# Editing a minibinder against a Peromyscus CEACAM1-like protein

The target is carcinoembryonic antigen-related cell adhesion molecule 1-like, from Peromyscus.

Target sequence: MMSVFLTCLSNDTGISIHWLFNGQSVELTERMELSQNNRTLLIYSARSSHSGDYQCEVSNEVSSKRSDPIQLDIIEPVTKPSIQFTNSTVKGLTSVILKCLSNDTGVKIHWLFKGQSLRITNSMRLSQNNSTLEIVPARSLNSGDYQCEVSNEVSSKRSDPIQLDVIGE

Starting binder sequence: MIELYPFDEDVEVKGGILLDNKKQVPYEIYLSRDGDEIEASYEFYPKDPDDKFTDEEIKRIEDKLEELVEIAIERYKKQ

Modelled complex:
């Protein structure tokens, strides 16, 4: 687990150090400490929730000055997604909805059919973020194993496959 | 921007020094065990590749990093 140390280094004497997170006073959590007269903000086992803009504000009795922000971007590996499956039949037409469920935010989603990237057909619709695949009508040629894959800049994970069986034509 | 990723067995610190509220100095601290000893090293760079560090700035950065390495070693020993 990686830690992040941010240090405000100044030769000035008689100053106070104040840390800001996204423009507001930093709120110390169980993973965070101030050290060395508040000059160093220590973030142990940094998480994506610690991502944001950090500034150091240096002040004395008469004035204060803020640093330019340091942007901290903590990217955690994605977790394994799952697929929620539903179907329905209306007027003899079968529709299938697959939802890719992920506990991660900001992931890219794509669908696999029989281990390869899904080719989108006229009967298929994807939601805006690809989390929902709808097949209307579903036909026997759509039968097979479906997976969703979630990814971010550093990792990817596939769901367990779900077998779709469409009987008939 | 300081980006963090999952890592292997080595304990590592990433960070940044705000040098006189002007220059940003990203750095990394590497720790490993060699028997009963903990080996430490560090690297730092200007965030802006066109920035140059003066000899005085380098000394101030290195002195601070030596202090931060000691903090990192103390945490590493408790793991």
């Amino acid at each position: 687990m990686m830690s992040v140390f941010l240090t405000c280094l100044s030769n000035d004497t008689g100053i106070s150090i104040h840390w800001l997170f996204n423009g507001q006073s930093v709120e110390l959590t169980e993973r965070m400490e101030l050290s060395q007269n508040n000059r160093t903000l220590l973030i142990y086992s940094a998480r994506s929730s610690h991502s944001g803009d950090y500034q150091c504000e240096v002040s004395n009795e008469v004035s204060s000055k803020r640093s330019d922000p340091i942007q901290l971007d903590i990217i955690e590996p994605v977790t394994k997604p799952s697929i929620q499956f539903t179907n329905s039949t209306v007027k003899g037409l079968t529709s299938v909805i697959l939802k890719c469920l992920s506990n991660d935010t900001g992931v890219k989603i794509h669908w696999l059919f029989k281990g390869q990237s899904l080719r989108i057909t006229n009967s298929m619709r994807l939601s805006q973020n690809n989390s929902t695949l709808e097949i209307v009508p579903a036909r026997s040629l759509n039968s097979g194993d479906y997976q969703c894959e979630v990814s971010n800049e550093v990792s990817s994970k596939r769901s367990d496959p779900i077998q779709l069986d469409v009987i008939g034509e | 921007m300081i980006e963090l990723y999952p890592f292997d067995e080595d304990v590592e610190v990433k960070g940044g020094i705000l040098l006189d509220n002007k220059k940003q100095v990203p750095y990394e601290i590497y720790l490993s065990r060699d028997g009963d000893e903990i080996e430490a090293s560090y690297e730092f760079y200007p965030k802006d590749p066109d920035d140059k560090f003066t000899d005085e700035e380098i000394k101030r950065i290195e002195d601070k990093l030596e202090e931060l390495v000691e903090i990192a070693i103390e945490r590493y020993k408790k793991q």

All structures and binding changes described here are computed predictions, not measurements.

## 1. E3R

With E3R on the binder, predicted affinity increases relative to the starting design. Position 3 lies in the binder's first strand, where glutamate sits close to the like-charged target D73. Arginine forms salt bridges with target D73 and E153 and rests against I75. Turning repulsion into attraction probably explains the gain, and E3R is carried forward.

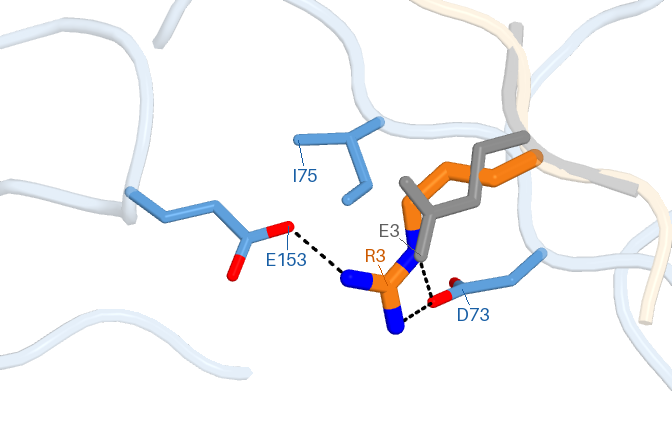
E3R beside target D73, I75 and E153, with the old side chain in gray, the new one in orange and target residues in blue. Only one of the repeated predictions is pictured each time, with dashes for its possible hydrogen bonds; the discussion ignores those that don't recur across predictions.

## 2. I2V, K14R, I17A and E67K

Relative to the best design so far, I2V, K14R, I17A and E67K make a far poorer predicted binder. Before the edits, binder I2 lies against target I70 and L72, second-strand K14 and I17 meet target M2 and L9, and helix residue E67 hydrogen-bonds to target Q36. The candidate cannot be placed reliably on the target, so its new contacts are unknown and no single edit can be blamed.

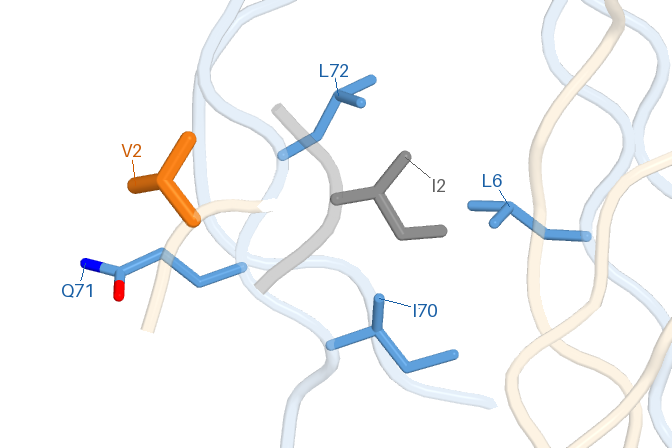
I2V, with the candidate laid onto the earlier design's pose near target L6, I70, Q71 and L72.

## 3. P6M, R60I and E67D

With P6M, R60I and E67D, the modelled complex seems more loosely bound. In the loop after the binder's first strand, M6 keeps the contact with target P77 and adds E76. In the helix, I60 cannot make arginine's hydrogen bond to target N11, and the shorter D67 hardly reaches target Q36. These polar losses may be responsible, although binder K64 picks up a bond to Q36. The edits are dropped.

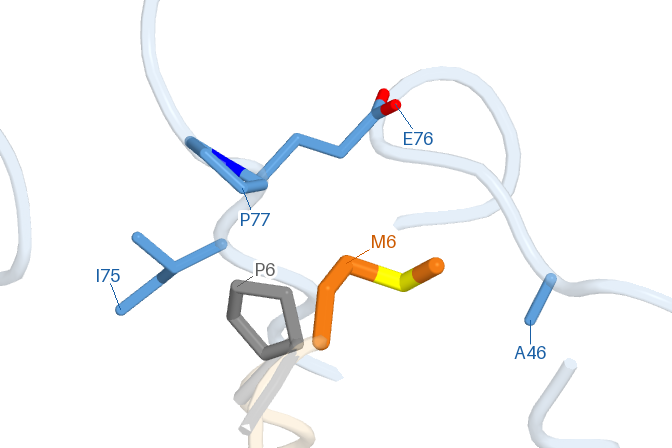
P6M near target A46, I75, E76 and P77.

## 4. I2K

The I2K candidate behaves as a compromised binder in the prediction. Isoleucine lies against target I70 and L72 while its backbone pairs with Q71 and D73; lysine only grazes D73. Nearby, binder L4 loses its contact with target V4 and its backbone bond to D73. A charge seems ill suited to this hydrophobic spot, so I2 stays.

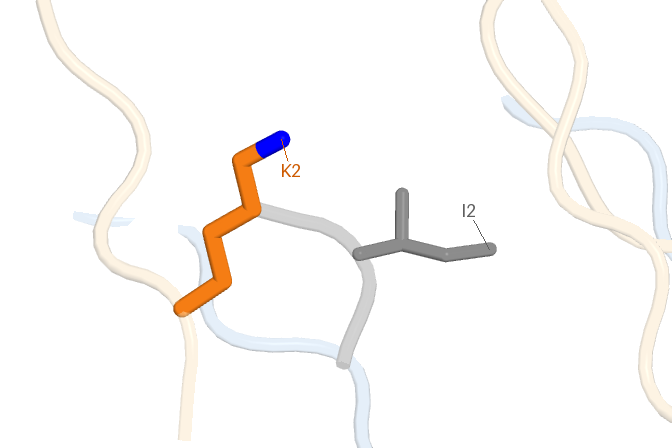
I2K, with the old binder laid onto the new pose and no target residue close enough to be drawn.

## 5. R75A

With R75A, the binder is predicted to perform about like the best design so far. Near the end of the binder's helix, alanine still touches target Y44 as arginine does, suggesting that neither length nor charge is essential here. Binder L4 loses contact with target V4 at no evident cost. The edit is not adopted.

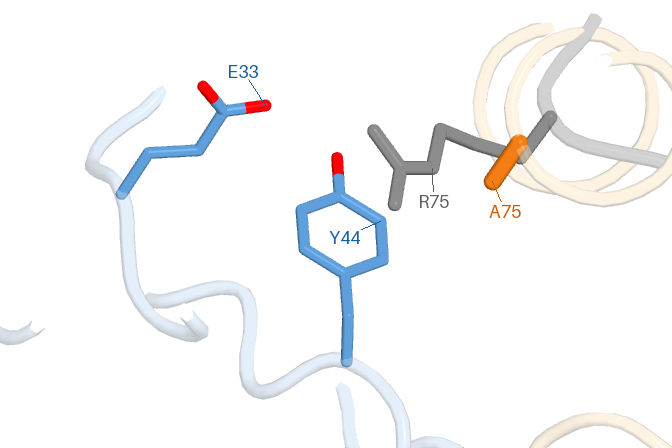
R75A beside target E33 and Y44.

## 6. M1R, Y27H and R75M

Grafting M1R, Y27H and R75M onto the best design so far improves its predicted grip on the target. The binder's M1 simply rests on target Q71 and D73, whereas R1 hydrogen-bonds to the first and forms a salt bridge with the second. In the third strand, H27 gives up tyrosine's hydrogen bond to the backbone of target F5, while helix residue M75 keeps target Y44 and adds S3.

Binder I17, I29 and L68 also gain contacts with target T7, F5 and T40, respectively. Both the salt bridge and the wider packing could contribute, and all three edits are carried forward.

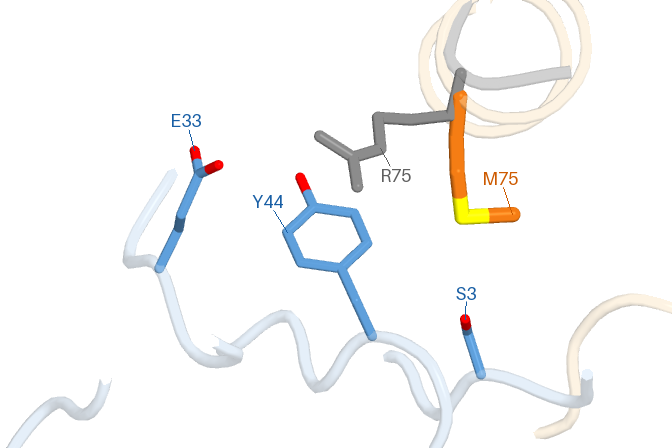
R75M beside target S3, E33 and Y44.

## 7. I2E, V13T and L18H

With I2E, V13T and L18H, predicted affinity decreases relative to the best design so far. In the binder's second strand, T13 keeps target F5 and adds S3, while H18 preserves leucine's contacts and adds target C56. The losses cluster at the N-terminus: E2 has no stable partner, and the salt bridges of binder R1 and R3 disappear. An acid near target D73 is a plausible cause, though the polar replacements at 13 and 18 may also cost something.

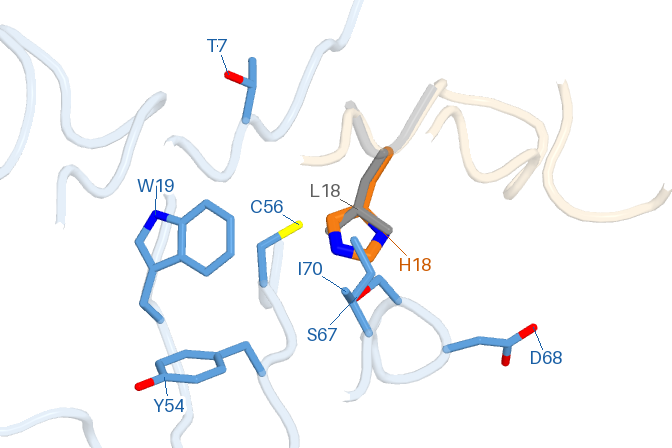
L18H among target T7, W19, C56, S67 and I70.

## 8. I2E, G16L, R60K and K64F

Relative to the best design so far, I2E, G16L, R60K and K64F make a poorer predicted binder. Binder E2 again loses isoleucine's hold on the target. L16 retains its backbone pairing and reaches target I70, K60 keeps a hydrogen bond to target N11, and F64 trades a bond to target Q36 for contact with R39. Elsewhere, binder L18 loses target W19, while binder E67 gains a salt bridge to R39. I2E is shared with the previous candidate, which makes it a suspect without isolating it.

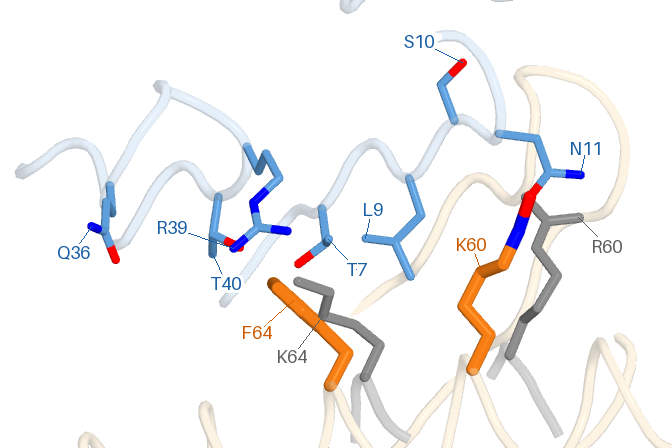
K64F and R60K near target T7, L9, N11, Q36 and R39.

## 9. I2V

With I2V alone, the modelled complex seems about as tightly bound as the best design so far. Valine makes no lasting contact with the target, and binder L4 loses its backbone bonds to target D73 and I75. The contacts do not explain why this is tolerated when lysine is not. The result does suggest that I2V alone is not behind the large drop in candidate 2. Isoleucine is retained.

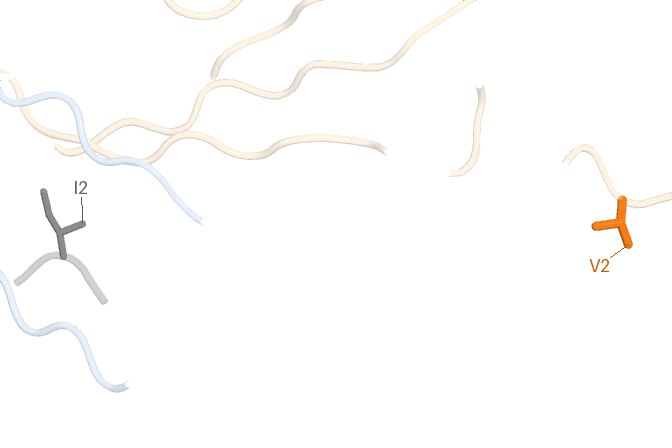
I2V, with the old binder laid onto the new pose and no target residue near enough to show.

## 10. A72V

The A72V candidate is predicted to be a severely compromised binder. A72 lies in the binder's helix and touches target F5. With valine, no trustworthy arrangement of the complex emerges. The branched side chain may crowd F5 or the binder's own core, and valine also favors helices less than alanine does. A72 stays.

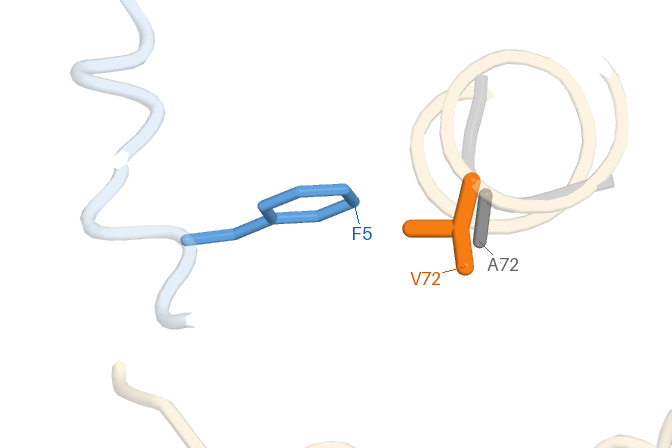
A72V beside target F5, with the candidate laid onto the earlier design's pose.

## 11. P6R, L19F and D20L

With P6R, L19F and D20L, the binder is predicted to fall far short of the best design so far. Beforehand, binder P6 touches target P77, while L19 and D20, where the second strand turns into a loop, hold target L9 through packing and a backbone bond. The candidate's position on the target is too uncertain to read new contacts. Disturbing either loop could be costly, but the edits cannot be separated.

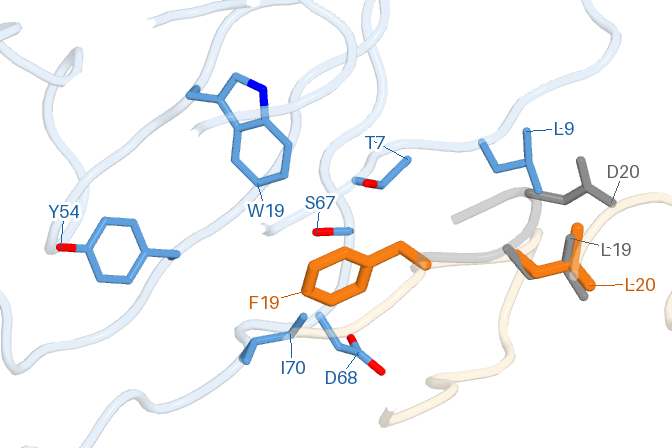
L19F and D20L, with the candidate laid onto the earlier design's pose near target T7, L9, W19 and I70.

## 12. K14A, G16V, K64E and M75R

Grafting K14A, G16V, K64E and M75R onto the best design so far tightens its predicted grip. In the binder's second strand, A14 keeps lysine's contact with target M2 and its backbone bonds to S3 and F5. V16 preserves glycine's pairing with target F5 and T7 and adds a hydrophobic, strand-favoring side chain against L6 and I70.

In the helix, E64 still lies on target T7 and L9 but exchanges a hydrogen bond to Q36 for a salt bridge with R39. The restored R75 keeps target Y44 and gives up S3, and binder P6 shifts from target P77 toward M2 and I74. The added packing and salt bridge are plausible sources of the gain, though neither is isolated. All four edits are carried forward.

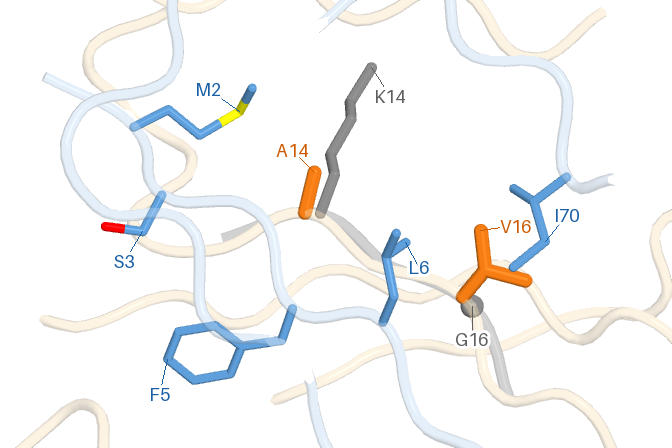
K14A and G16V along target M2, S3, F5, L6 and I70.

## 13. P6V, A14T, Q24N and A72L

With P6V, A14T, Q24N and A72L, predicted affinity decreases sharply relative to the best design so far. Binder V6 and T14 both lose target M2, although V6 now pairs with the backbone of target I75. In the third strand, the shorter N24 loses glutamine's contacts with target P69 and I70. L72 presses on target F5, which alanine only brushes. The drop echoes A72V and fits a size limit at position 72, but the other edits may share the cost.

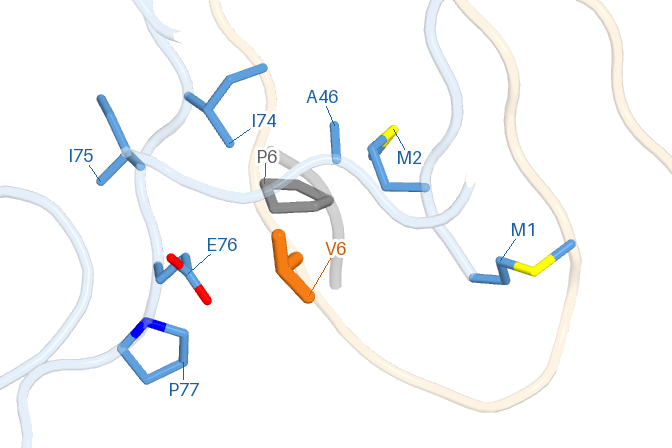
P6V near target M2, I74, I75, E76 and P77.

## 14. I2W, R3F, Y5F and A14R

Relative to the best design so far, I2W, R3F, Y5F and A14R make a roughly equivalent predicted binder. Binder W2 only skims target Q71, F3 has a backbone bond to target D73 in place of arginine's salt bridges, and the new phenylalanine at 5 loses tyrosine's contacts with target I75, E153 and V154. R14 keeps alanine's contacts. The unchanged outcome is not explained by these losses, though it hints that the second strand and helix can now hold the complex. The edits are not adopted.

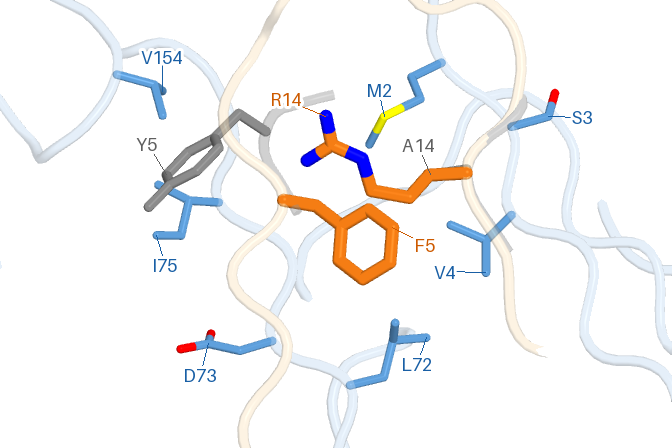
A14R and Y5F near target M2, S3, V4, I75 and V154.

## 15. G15N

With G15N, the modelled complex seems much more loosely bound. G15 sits in the middle of the binder's second strand, in slight contact with target F5. Asparagine makes backbone bonds to target F5 and T7, while binder P6 loses M2 and I75 and other contacts rearrange. The contacts alone do not account for so large a drop; the strand may need glycine's small size or flexibility. G15 stays.

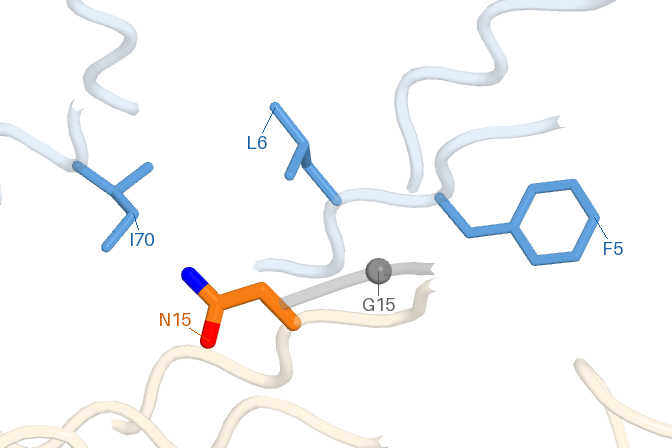
G15N beside target F5, L6 and I70.

## 16. F7M

The F7M candidate behaves in the prediction much like the best design so far. In this binder loop, methionine keeps phenylalanine's contact with target P77 and also reaches target M1. Either hydrophobic side chain appears adequate, and F7 is retained.

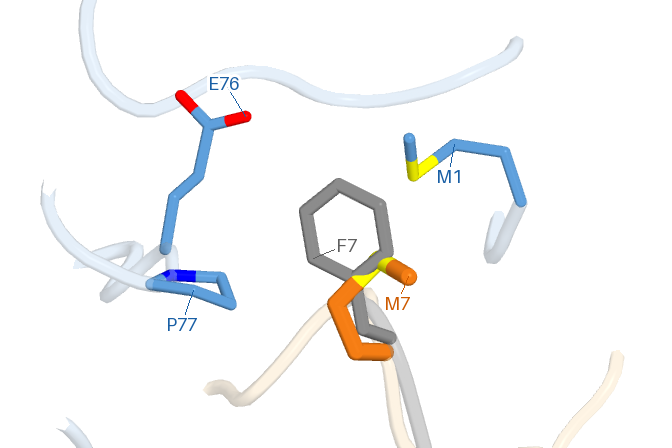
F7M near target M1, E76 and P77.

## 17. Q24E

With Q24E, the binder is predicted to perform about as well as the best design so far. Glutamate cannot donate glutamine's hydrogen bond to the backbone of target P69, and it only brushes P69 and I70. Binder L18 also loses target W19. These contacts seem individually dispensable, and the edit is not adopted.

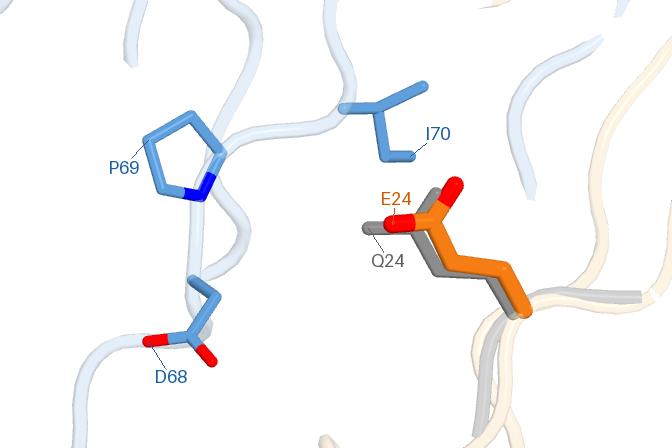
Q24E beside target D68, P69 and I70.

## 18. L4E

Grafting L4E onto the best design so far leaves its predicted grip essentially unchanged. In the binder's first strand, leucine lies against target M2 and V4 and pairs with D73 and I75. Glutamate holds none of these steadily, and binder R3 loses its salt bridge to D73. As with candidate 14, the lost contacts do not explain the outcome, which again suggests that the first strand is not the main anchor. L4 stays.

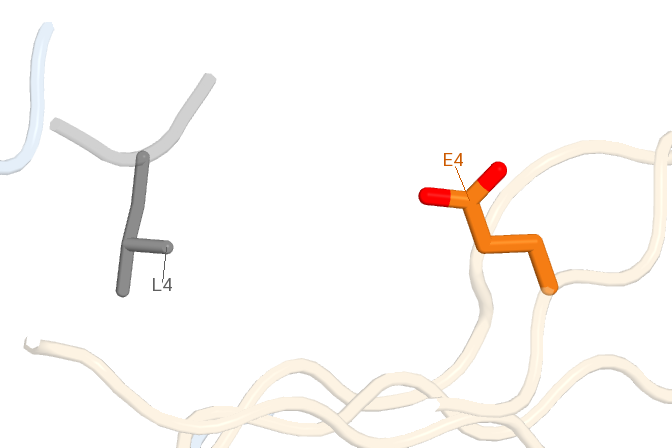
L4E, with the old binder laid onto the new pose and no target residue within drawing range.

## The final design

Candidate 12 is the best design overall. It differs from the start by M1R, E3R, K14A, G16V, Y27H and K64E, and it is predicted to bind far better, with a confidently modelled interface.

Final binder sequence: RIRLYPFDEDVEVAGVILLDNKKQVPHEIYLSRDGDEIEASYEFYPKDPDDKFTDEEIKRIEDELEELVEIAIERYKKQ

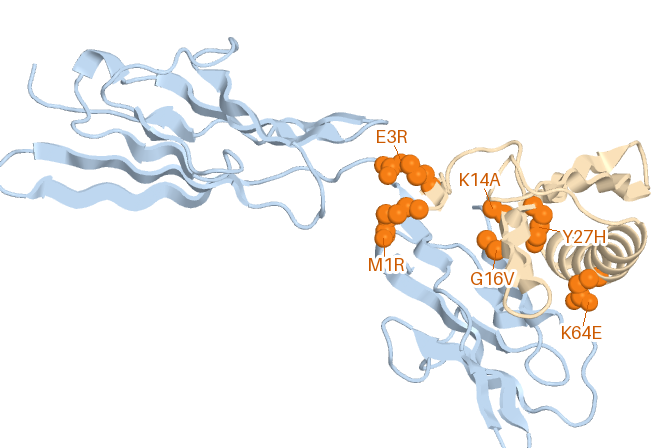
The whole final complex, with the target in pale blue, the binder in pale orange and side chains that differ from the start as orange spheres.

## What this target wants from a binder

The predictions favor a binder whose second strand and following loop, from E12 to D20, pair with the target backbone between S3 and L9. Hydrophobic side chains line this pairing: binder V13 meets target F5, V16 meets L6 and I70, I17 and L19 meet L9, and L18 meets W19 and I70. Binder L68 and I71 cover target F5 from the helix.

Charge is best matched locally. The favored design places arginines at binder positions 1 and 3 by the target's acidic patch at D73 and E153, glutamates at 64 and 67 by target R39, and R60 against target N11. Among these, only the benefit of E3R is isolated, and the later design tolerates losing its salt bridges. Binder positions 4, 7, 14, 24 and 75 also accept some variation.

The predictions argue against an acid at binder position 3, against lysine and probably glutamate at position 2, and most clearly against enlarging G15 or A72. Both lie beside target F5, where they favor keeping glycine and alanine.